Engineer: A helical glutamate stands out at this site, hydrogen-bonded by serines of our starting nanobody. It belongs to a lysozyme inhibitor LprI N-terminal domain-containing protein from Methylobacteriaceae, possibly shown as just one domain.

The target sequence is: MRYRRSLAALLLALPSAAPAAEGTCARDLLVAQSSQRVAIDRLEALGDNEADRCRGWRQHVDTMRRAATVYGRCLTGQERAERLAQVQGSEREFGELLRTRCRGK

The starting nanobody is: QVQLVESGGGLVQAGGSLRLSCAASGSISIIKIMGWYRQAPGKERELVAAIKPFDGTTYYADSVKGRFTISRDNAKNTVYLQMNSLKPEDTAVYYCAAKLFTDNKLYWGQGTQVTVSS

Folding the sequences together gives this model.
Amino acid sequence: MRYRRSLAALLLALPSAAPAAEGTCARDLLVAQSSQRVAIDRLEALGDNEADRCRGWRQHVDTMRRAATVYGRCLTGQERAERLAQVQGSEREFGELLRTRCRGK
Amino acid sequence: QVQLVESGGGLVQAGGSLRLSCAASGSISIIKIMGWYRQAPGKERELVAAIKPFDGTTYYADSVKGRFTISRDNAKNTVYLQMNSLKPEDTAVYYCAAKLFTDNKLYWGQGTQVTVSS
């Protein structure tokens, strides 16, 4: 007669749900990285037509800006600094080209 | 426009090593692809190695695979060619070259002599 134990109730301690932003960031990071690759391919495909170049450079700046928003929100530490430097640097350089070579185009 | 300045050429014995450097004026972010050509006396200029600064993708001529390594330092706007196991056939003027996103033109450095003695 050794084993009469009633365990009353186990309280299930549910862990806090992971923030929805983390799940969103996984997808958003993949999209940002893929969009960045596509943007480079688009630049490589531009020909000599100046209006087409200006449209392509504008698209590139927009893509780099959107990528910067994702990297700034979703990354941390050294990786965040490196990714931001890359896309913000590219945004800045092509933005200058738009201002100097694409006025009114 | 971009200016390219090579350095690191010289005289070396067969089996030796040299490291070439190419510094680009301005920002490397407008460079689509950057690399090295070489021209031996009486021969046409040929591509040796190239790198895309954006993602580090590389290309090598078959004659240098396994012996030469191209690399980049984007912070210094510089590309390097490490040349190991050098052969007399590698003797040439080595030219740095870059193609830009902005005008799709190929820009050239002044060249650096590499001489590999037997």

What holds them together?

Analyst: Nothing here is measured: the structures and all changes in binding are a model's predictions. Numbering runs sequentially along each chain. The glutamate is the target's Glu93, met by Ser27 and Ser29 of the binder's CDR1 loop. CDR2 faces target residues from Gln36 to Glu44, while CDR3 reaches the target's Leu43, Trp57, Phe94 and Leu97.

Engineer: The first trial changes asparagine 104 to aspartate in CDR3, where the asparagine only grazes target Leu46. What happens?

Analyst: Predicted binding is about the same, so the start remains the running best. Asp104 finds no stable partner. Binder Thr102 loses its contacts while Ser29 and Phe101 gain some, and these shifts may cancel.

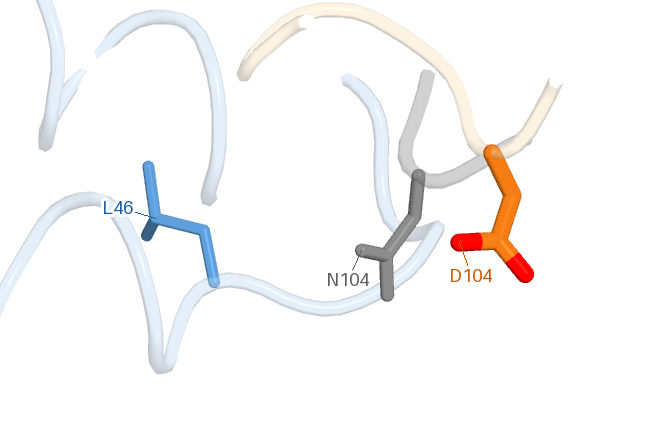
Asparagine 104 to aspartate near target Leu46, with the old side chain gray, the new one orange and target residues blue. Only one of the repeated predictions is pictured each time, with dashes for its possible hydrogen bonds; the text follows the consensus of the predictions, so the two can differ.

Engineer: What about isoleucine 28 to valine? That CDR1 isoleucine has no lasting contact with the target.

Analyst: The variant is predicted to bind much more tightly and becomes the running best. The backbones of Val28 and Ser29 now hydrogen-bond to target Glu93, and binder Phe101 adds contact with target Ile40. Valine is still branched and nonpolar but one carbon shorter, which probably lets the loop settle against the helix.

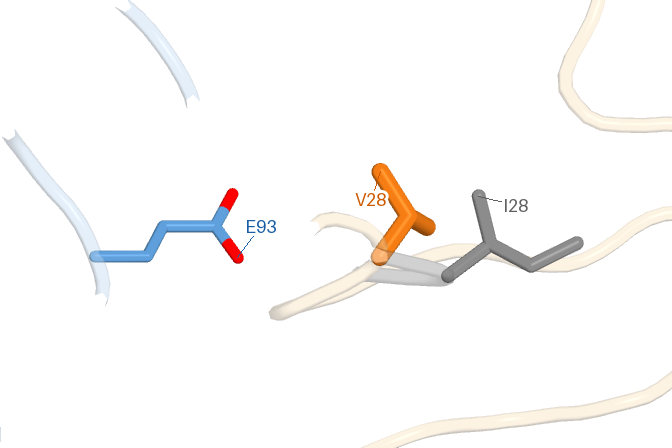
Isoleucine 28 to valine, with target Glu93.

Engineer: On that background, try asparagine 104 to lysine. The asparagine now brushes target Asp48.

Analyst: Predicted binding hardly changes, and the mutation is left behind. Lys104 does form a salt bridge with Asp48, but an exposed ion pair may barely repay the water it displaces.

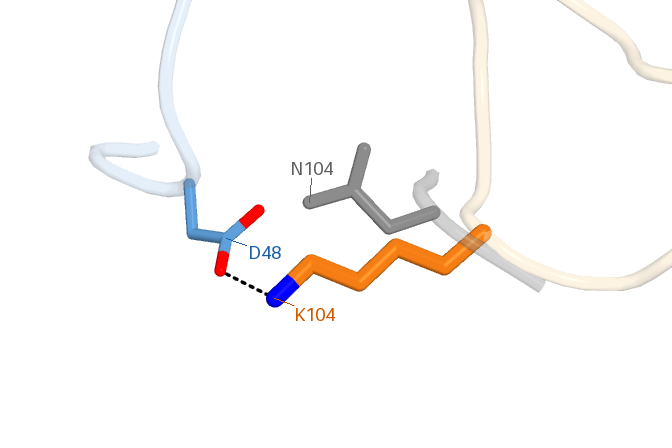
Asparagine 104 to lysine, with target Asp48.

Engineer: Next come serine 29 to phenylalanine, lysine 32 to methionine, threonine 102 to serine and aspartate 103 to glycine. On the target, Ser29 meets Ser90 and Glu93, Lys32 rests on Glu44, Thr102 contacts Arg53, Trp57 and Leu97, and Asp103 skims Arg53.

Analyst: This design is predicted to bind much more weakly and is dropped. The model cannot place it reliably, so there are no contacts to explain the loss or single out a mutation.

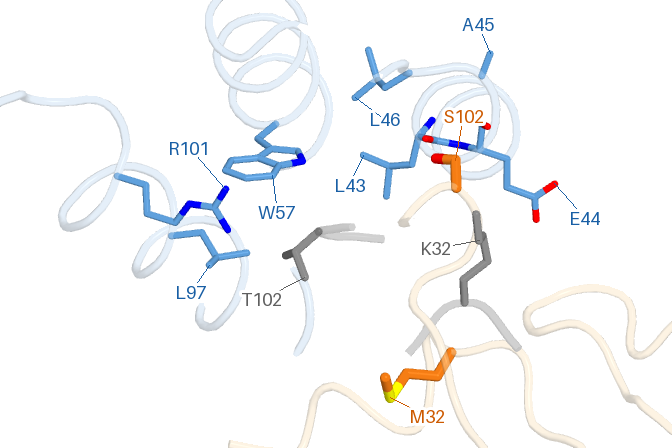
Threonine 102 to serine and lysine 32 to methionine, overlaid on the earlier pose near target Glu44, Trp57 and Leu97.

Engineer: How about glycine 26 to aspartate, phenylalanine 54 to leucine, aspartate 55 to valine and phenylalanine 101 to valine? Gly26 barely reaches target Glu93. In CDR2, Phe54 covers target Gln36, Arg37 and Ile40, and Asp55 pairs with Arg37. Phe101 sits against target Ile40, Leu43, Glu44 and Phe94.

Analyst: Much weaker binding is predicted, again without a dependable pose, so the running best stands. Shrinking both aromatic side chains could remove a lot of buried surface, though the other mutations may contribute.

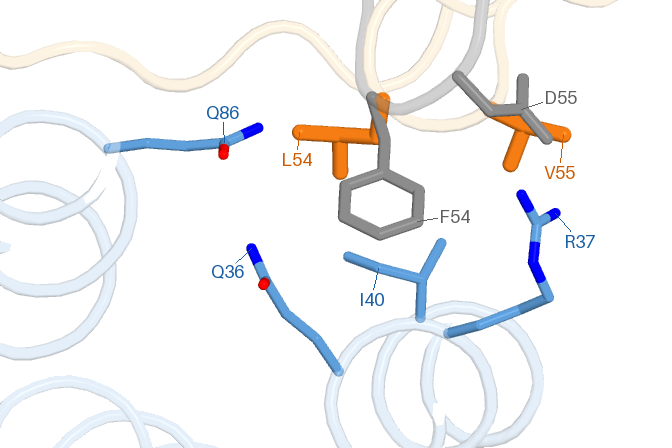
Phenylalanine 54 to leucine and aspartate 55 to valine, overlaid on the earlier pose by target Gln36, Arg37 and Ile40.

Engineer: Take serine 29 to histidine alone. The serine lies against target Ser90 and Glu93, bonding to the latter through its backbone.

Analyst: It is predicted to bind more tightly, and we carry it forward. His29 keeps those contacts, spreads onto target Gln86 and Gly89, and adds a hydrogen bond to Glu93. The backbone of binder Ile30 bonds to Glu93 too. Glycine leaves an open patch on the helix, which a flat, polar ring plausibly covers well.

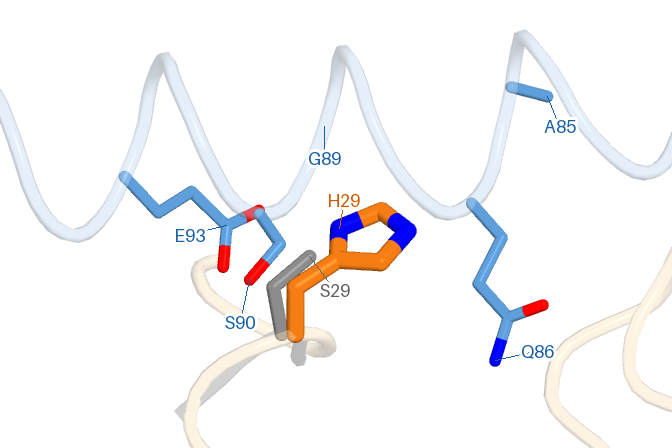
Serine 29 to histidine, with target Gln86, Gly89, Ser90 and Glu93.

Engineer: Now combine histidine 29 to glutamine, lysine 32 to arginine, phenylalanine 54 to tryptophan and phenylalanine 101 to leucine. The old residues contact, respectively, the target's Gln86 to Glu93 stretch, Glu44, the Ile40 area, and the patch around Leu43 and Phe94.

Analyst: The combination is predicted to bind far more weakly and is discarded. The pose shifts, with Gln29 moving to target Ala85 and Gly89 and Trp54 reaching Gln86. Arg32 gains a salt bridge to target Glu44, but binder Lys52 loses its own, and Leu101 no longer touches Glu44. Val28 and Ile30 lose their backbone bonds to Glu93, a likely cost that no single mutation can be blamed for.

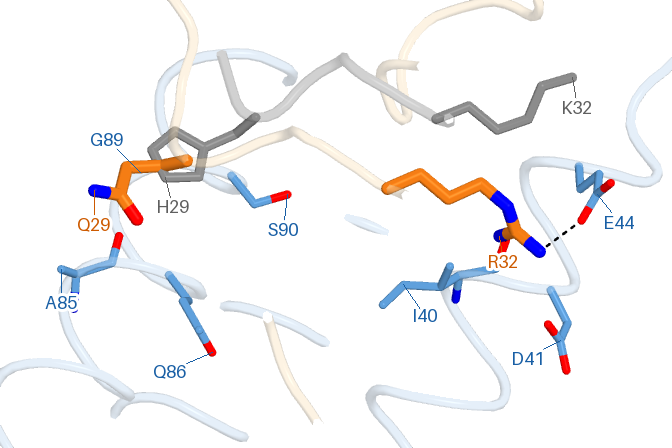
Histidine 29 to glutamine and lysine 32 to arginine, with target Glu44, Ala85 and Gly89.

Engineer: What does aspartate 55 to lysine do? The aspartate forms a salt bridge with target Arg37.

Analyst: It leaves predicted binding roughly level and is not adopted. Lys55 lies on target Ile40 and pairs with Asp41 and Glu44 instead. This helix offers both charges, so the reversal seems to trade one partnership for another.

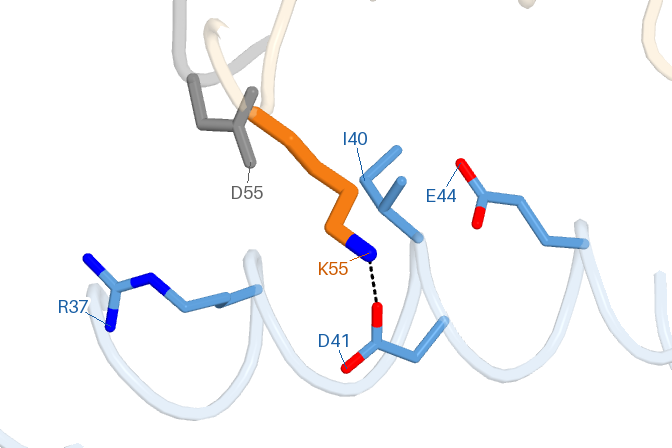
Aspartate 55 to lysine, with target Arg37, Ile40, Asp41 and Glu44.

Engineer: And threonine 102 to serine by itself? The threonine nestles against target Trp57 and Leu97, with a backbone bond to Arg53.

Analyst: The prediction is essentially unchanged, as is the running best. Ser102 keeps Leu97, leaves Trp57 and switches its backbone bond to target Arg101. Binder Ile30 picks up packing on Glu93 and Leu97, perhaps compensating.

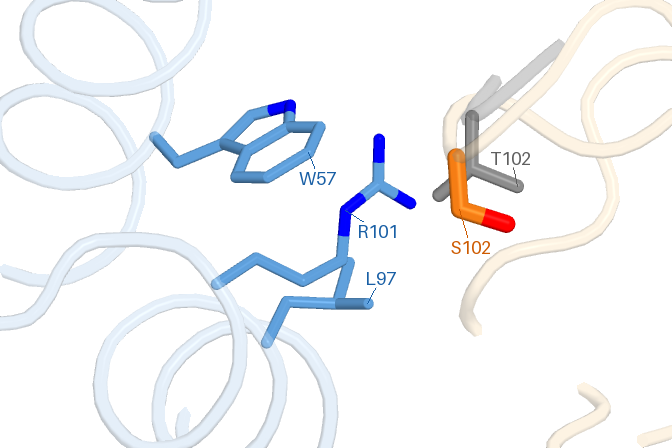
Threonine 102 to serine, with target Trp57, Leu97 and Arg101.

Engineer: Suppose we change that same threonine 102 to isoleucine, beside the same target residues.

Analyst: It is predicted to bind about as tightly, so threonine stays. Ile102 preserves the backbone bond and the packing. Apparently neither a hydroxyl nor extra nonpolar bulk matters much here.

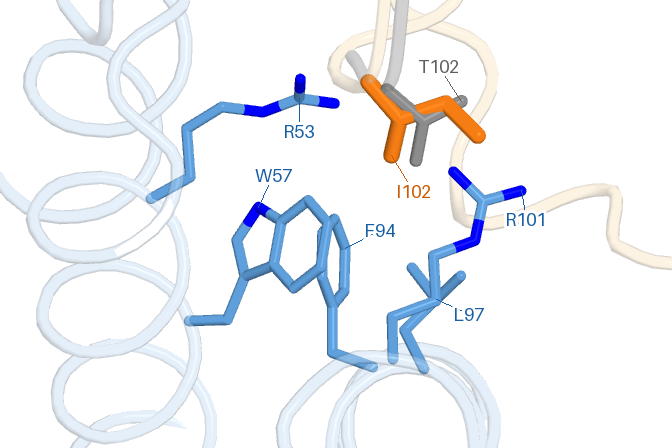
Threonine 102 to isoleucine, with target Arg53, Trp57 and Leu97.

Engineer: Consider histidine 29 to serine, isoleucine 30 to glycine, phenylalanine 54 to tyrosine and threonine 102 to glutamate. His29 and Ile30 both bond to target Glu93, and Ile30 touches Phe94. Phe54 covers target Ile40, while Thr102 meets Trp57 and Leu97.

Analyst: These are predicted to make it bind much more weakly, and none is kept. No trustworthy pose emerges. A floppier CDR1 or a charge beside nonpolar target residues could be responsible, but both are conjecture.

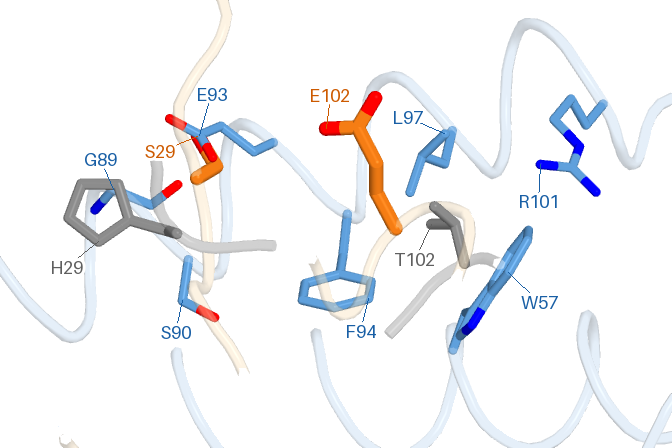
Histidine 29 to serine and threonine 102 to glutamate, overlaid on the earlier pose near target Trp57, Glu93 and Leu97.

Engineer: What about just histidine 29 to lysine? The histidine spans target Gln86, Gly89, Ser90 and Glu93.

Analyst: With lysine it is predicted to bind far more weakly, so histidine remains. Lys29 keeps the backbone bond to Glu93 but forms no salt bridge, and gives up the other hydrogen bond and Gln86. Binder Thr102 also loses its bond to target Arg53. A flexible, charged chain may suit this shallow patch poorly, though the contacts only partly explain so large a drop.

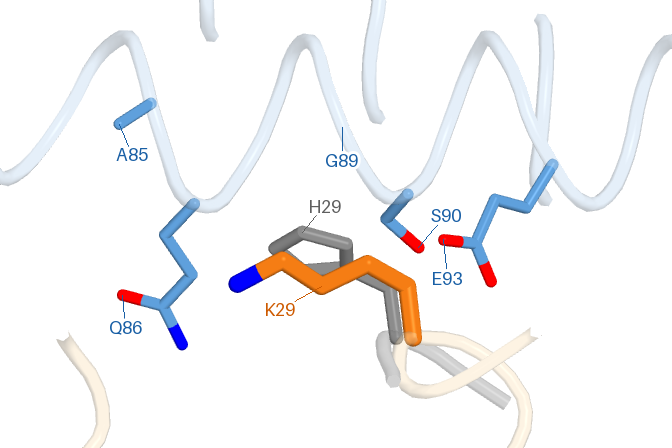
Histidine 29 to lysine, with target Gln86, Gly89, Ser90 and Glu93.

Engineer: Next are glycine 26 to arginine, valine 28 to isoleucine, phenylalanine 54 to tyrosine and aspartate 55 to glutamate. Gly26 grazes target Glu93 and Val28 bonds to it. Phe54 and Asp55 both contact target Arg37, with Phe54 also on Gln36 and Ile40.

Analyst: We discard this one, as it is predicted to bind much more weakly. Binder positions 28 to 30 all lose their backbone bonds to Glu93, consistent with valine helping to seat the loop. Arg26 gains nothing, Tyr54 turns toward target Gln86, and Glu55 lands near target Glu44, where repulsion may add to the loss.

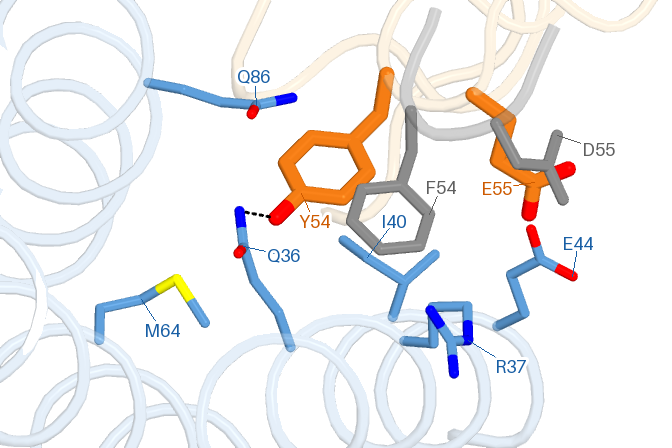
Phenylalanine 54 to tyrosine and aspartate 55 to glutamate, with target Arg37, Ile40, Glu44 and Gln86.

Engineer: Try glycine 26 to serine, serine 27 to threonine, valine 28 to serine and phenylalanine 54 to aspartate. Gly26 and Ser27 only brush target Glu93, Val28 bonds to it, and Phe54 covers the Ile40 area.

Analyst: Again the design is predicted to bind far more weakly, and the running best holds. Ser26 and Thr27 add nothing. Ser28 lacks the backbone bond, hinting that smallness alone is insufficient there. Asp54 replaces nonpolar packing with a negative charge near target Glu44, another possible cost.

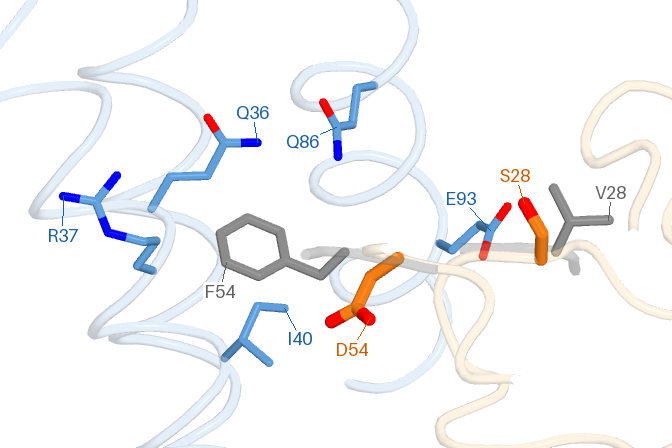
Phenylalanine 54 to aspartate and valine 28 to serine, with target Arg37, Ile40 and Glu93.

Engineer: What of isoleucine 33 to threonine, aspartate 55 to lysine, threonine 102 to serine and asparagine 104 to aspartate? Ile33 and Asn104 have no firm target contact. Asp55 pairs with target Arg37, and Thr102 meets Arg53, Trp57 and Leu97.

Analyst: Together they give a design predicted to bind more tightly, our new running best. Lys55 pairs with target Asp41. Ser102 keeps its predecessor's contacts and adds a backbone bond to target Arg101. Asp104 pairs with target Arg53 despite nearby Asp48. Binder Ile30 gains packing, while Phe54 and Phe101 lose some. Those mutations at 55, 102 and 104 were each neutral alone, so they may cooperate, or Thr33 may act indirectly without touching the target.

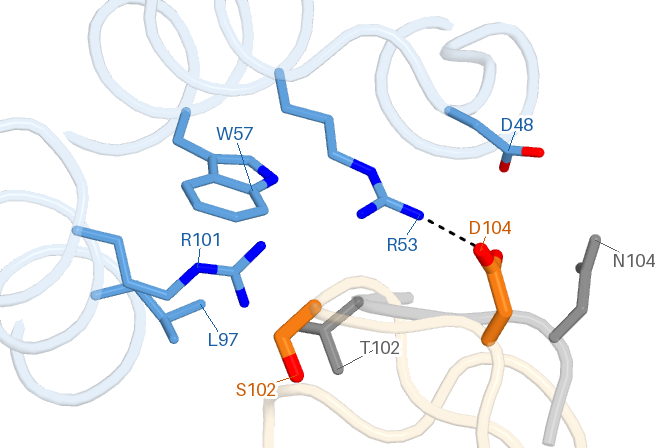
Threonine 102 to serine and asparagine 104 to aspartate, with target Asp48, Arg53, Trp57, Leu97 and Arg101.

Engineer: From there, take serine 27 to proline, lysine 55 to glutamine, phenylalanine 101 to leucine and aspartate 104 to asparagine. Ser27 skims target Glu93, Lys55 and Asp104 pair with target Asp41 and Arg53, and Phe101 rests on Leu43, Glu44 and Phe94.

Analyst: The result is predicted to bind more weakly and is set aside. Pro27 rests on Glu93, Gln55 hydrogen-bonds to Glu44, and Leu101 keeps the same neighbors. Both salt bridges disappear, as do Ser102's bond to target Arg101 and some Ile30 packing, which may jointly account for the decline.

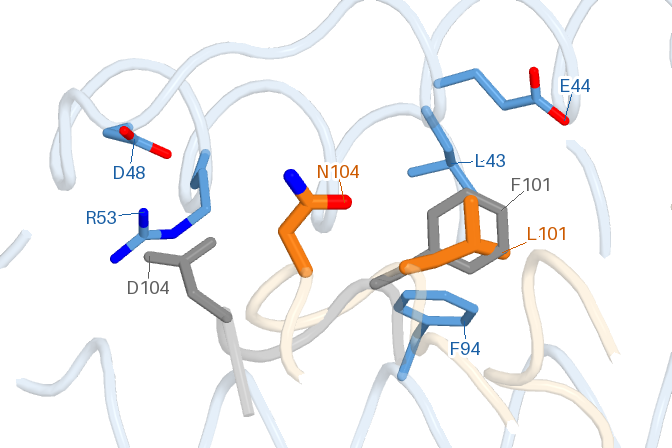
Phenylalanine 101 to leucine and aspartate 104 to asparagine, with target Leu43, Glu44, Arg53 and Phe94.

Engineer: How does lysine 32 to glutamine fare? The lysine leans on target Glu44.

Analyst: No real change in binding is predicted, so lysine is retained. Gln32 packs there too, and binder Lys55 gains a salt bridge to Glu44. The charge at 32 appears dispensable, perhaps because other lysines are close by.

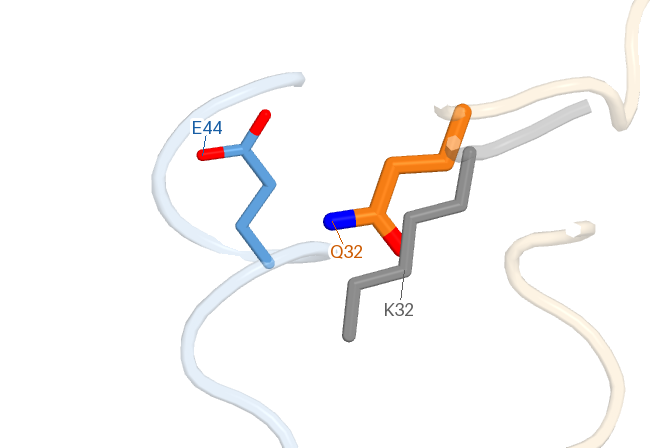
Lysine 32 to glutamine, with target Glu44.

Engineer: Now histidine 29 to serine, lysine 32 to methionine, phenylalanine 54 to tyrosine and lysine 55 to phenylalanine. On the target, His29 spans Gln86 to Glu93, Lys32 touches Glu44, Phe54 touches Ile40, and Lys55 pairs with Asp41.

Analyst: That variant is predicted to bind more weakly and is not kept. Met32 stays on Glu44, Tyr54 adds target Gln36 and Gln86, and Phe55 lies on Arg37 and Ile40. Those gains probably fail to offset Ser29's retreat from Gln86 and Gly89 and the lost Asp41 salt bridge.

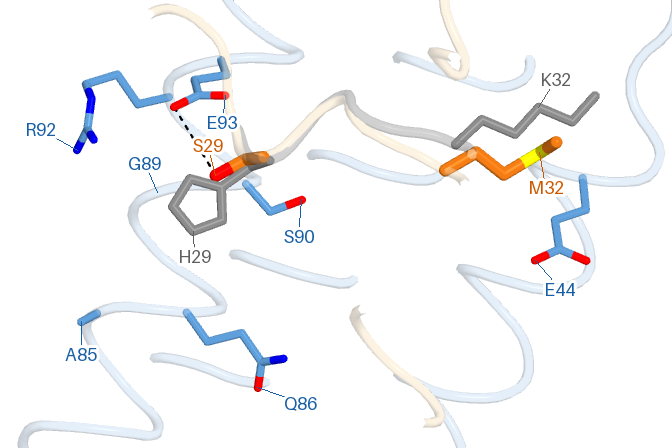
Histidine 29 to serine and lysine 32 to methionine, with target Glu44, Gln86, Gly89 and Glu93.

Engineer: Which design is best overall?

Analyst: The one carrying Val28, His29, Thr33, Lys55, Ser102 and Asp104. It is predicted to bind much more tightly than the start, with a confidently modelled interface.

Its sequence is: QVQLVESGGGLVQAGGSLRLSCAASGSVHIIKTMGWYRQAPGKERELVAAIKPFKGTTYYADSVKGRFTISRDNAKNTVYLQMNSLKPEDTAVYYCAAKLFSDDKLYWGQGTQVTVSS

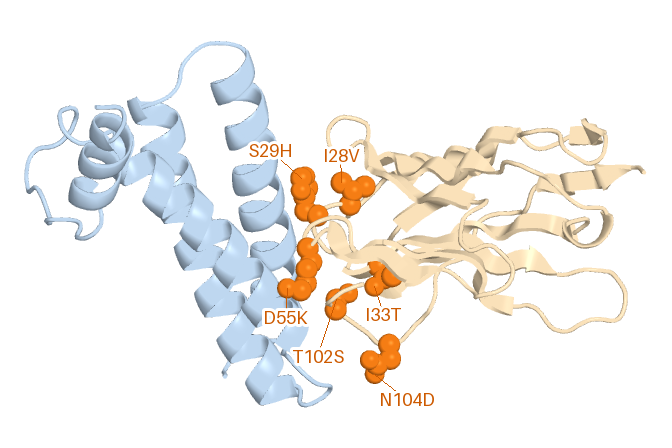
The final complex, with the target pale blue, the binder pale orange and side chains that differ from the start as orange spheres.

Engineer: So what does this target want from a binder?

Analyst: The predictions favor a CDR1 that presents the backbone of residues 28 to 30 to target Glu93, with valine at 28, histidine at 29 over target Gly89, and Ile30 against Phe94 and Leu97. These choices at 28 and 29 have the clearest support. The best design also keeps phenylalanines at 54, on target Ile40, and 101, on Leu43 and Phe94, though neither was mutated alone.

Around that core, the predictions favor Lys52 and Lys55 facing target Glu44 and Asp41, and Asp104 facing Arg53, with the gain at 55 and 104 seen only in combination. Binder position 32 accepts lysine or glutamine, and 102 accepts serine, threonine or isoleucine. They argue against lysine at 29 and, less directly, against new acidic side chains near target Glu44, shrinking the phenylalanines, or anything that pulls CDR1 off Glu93.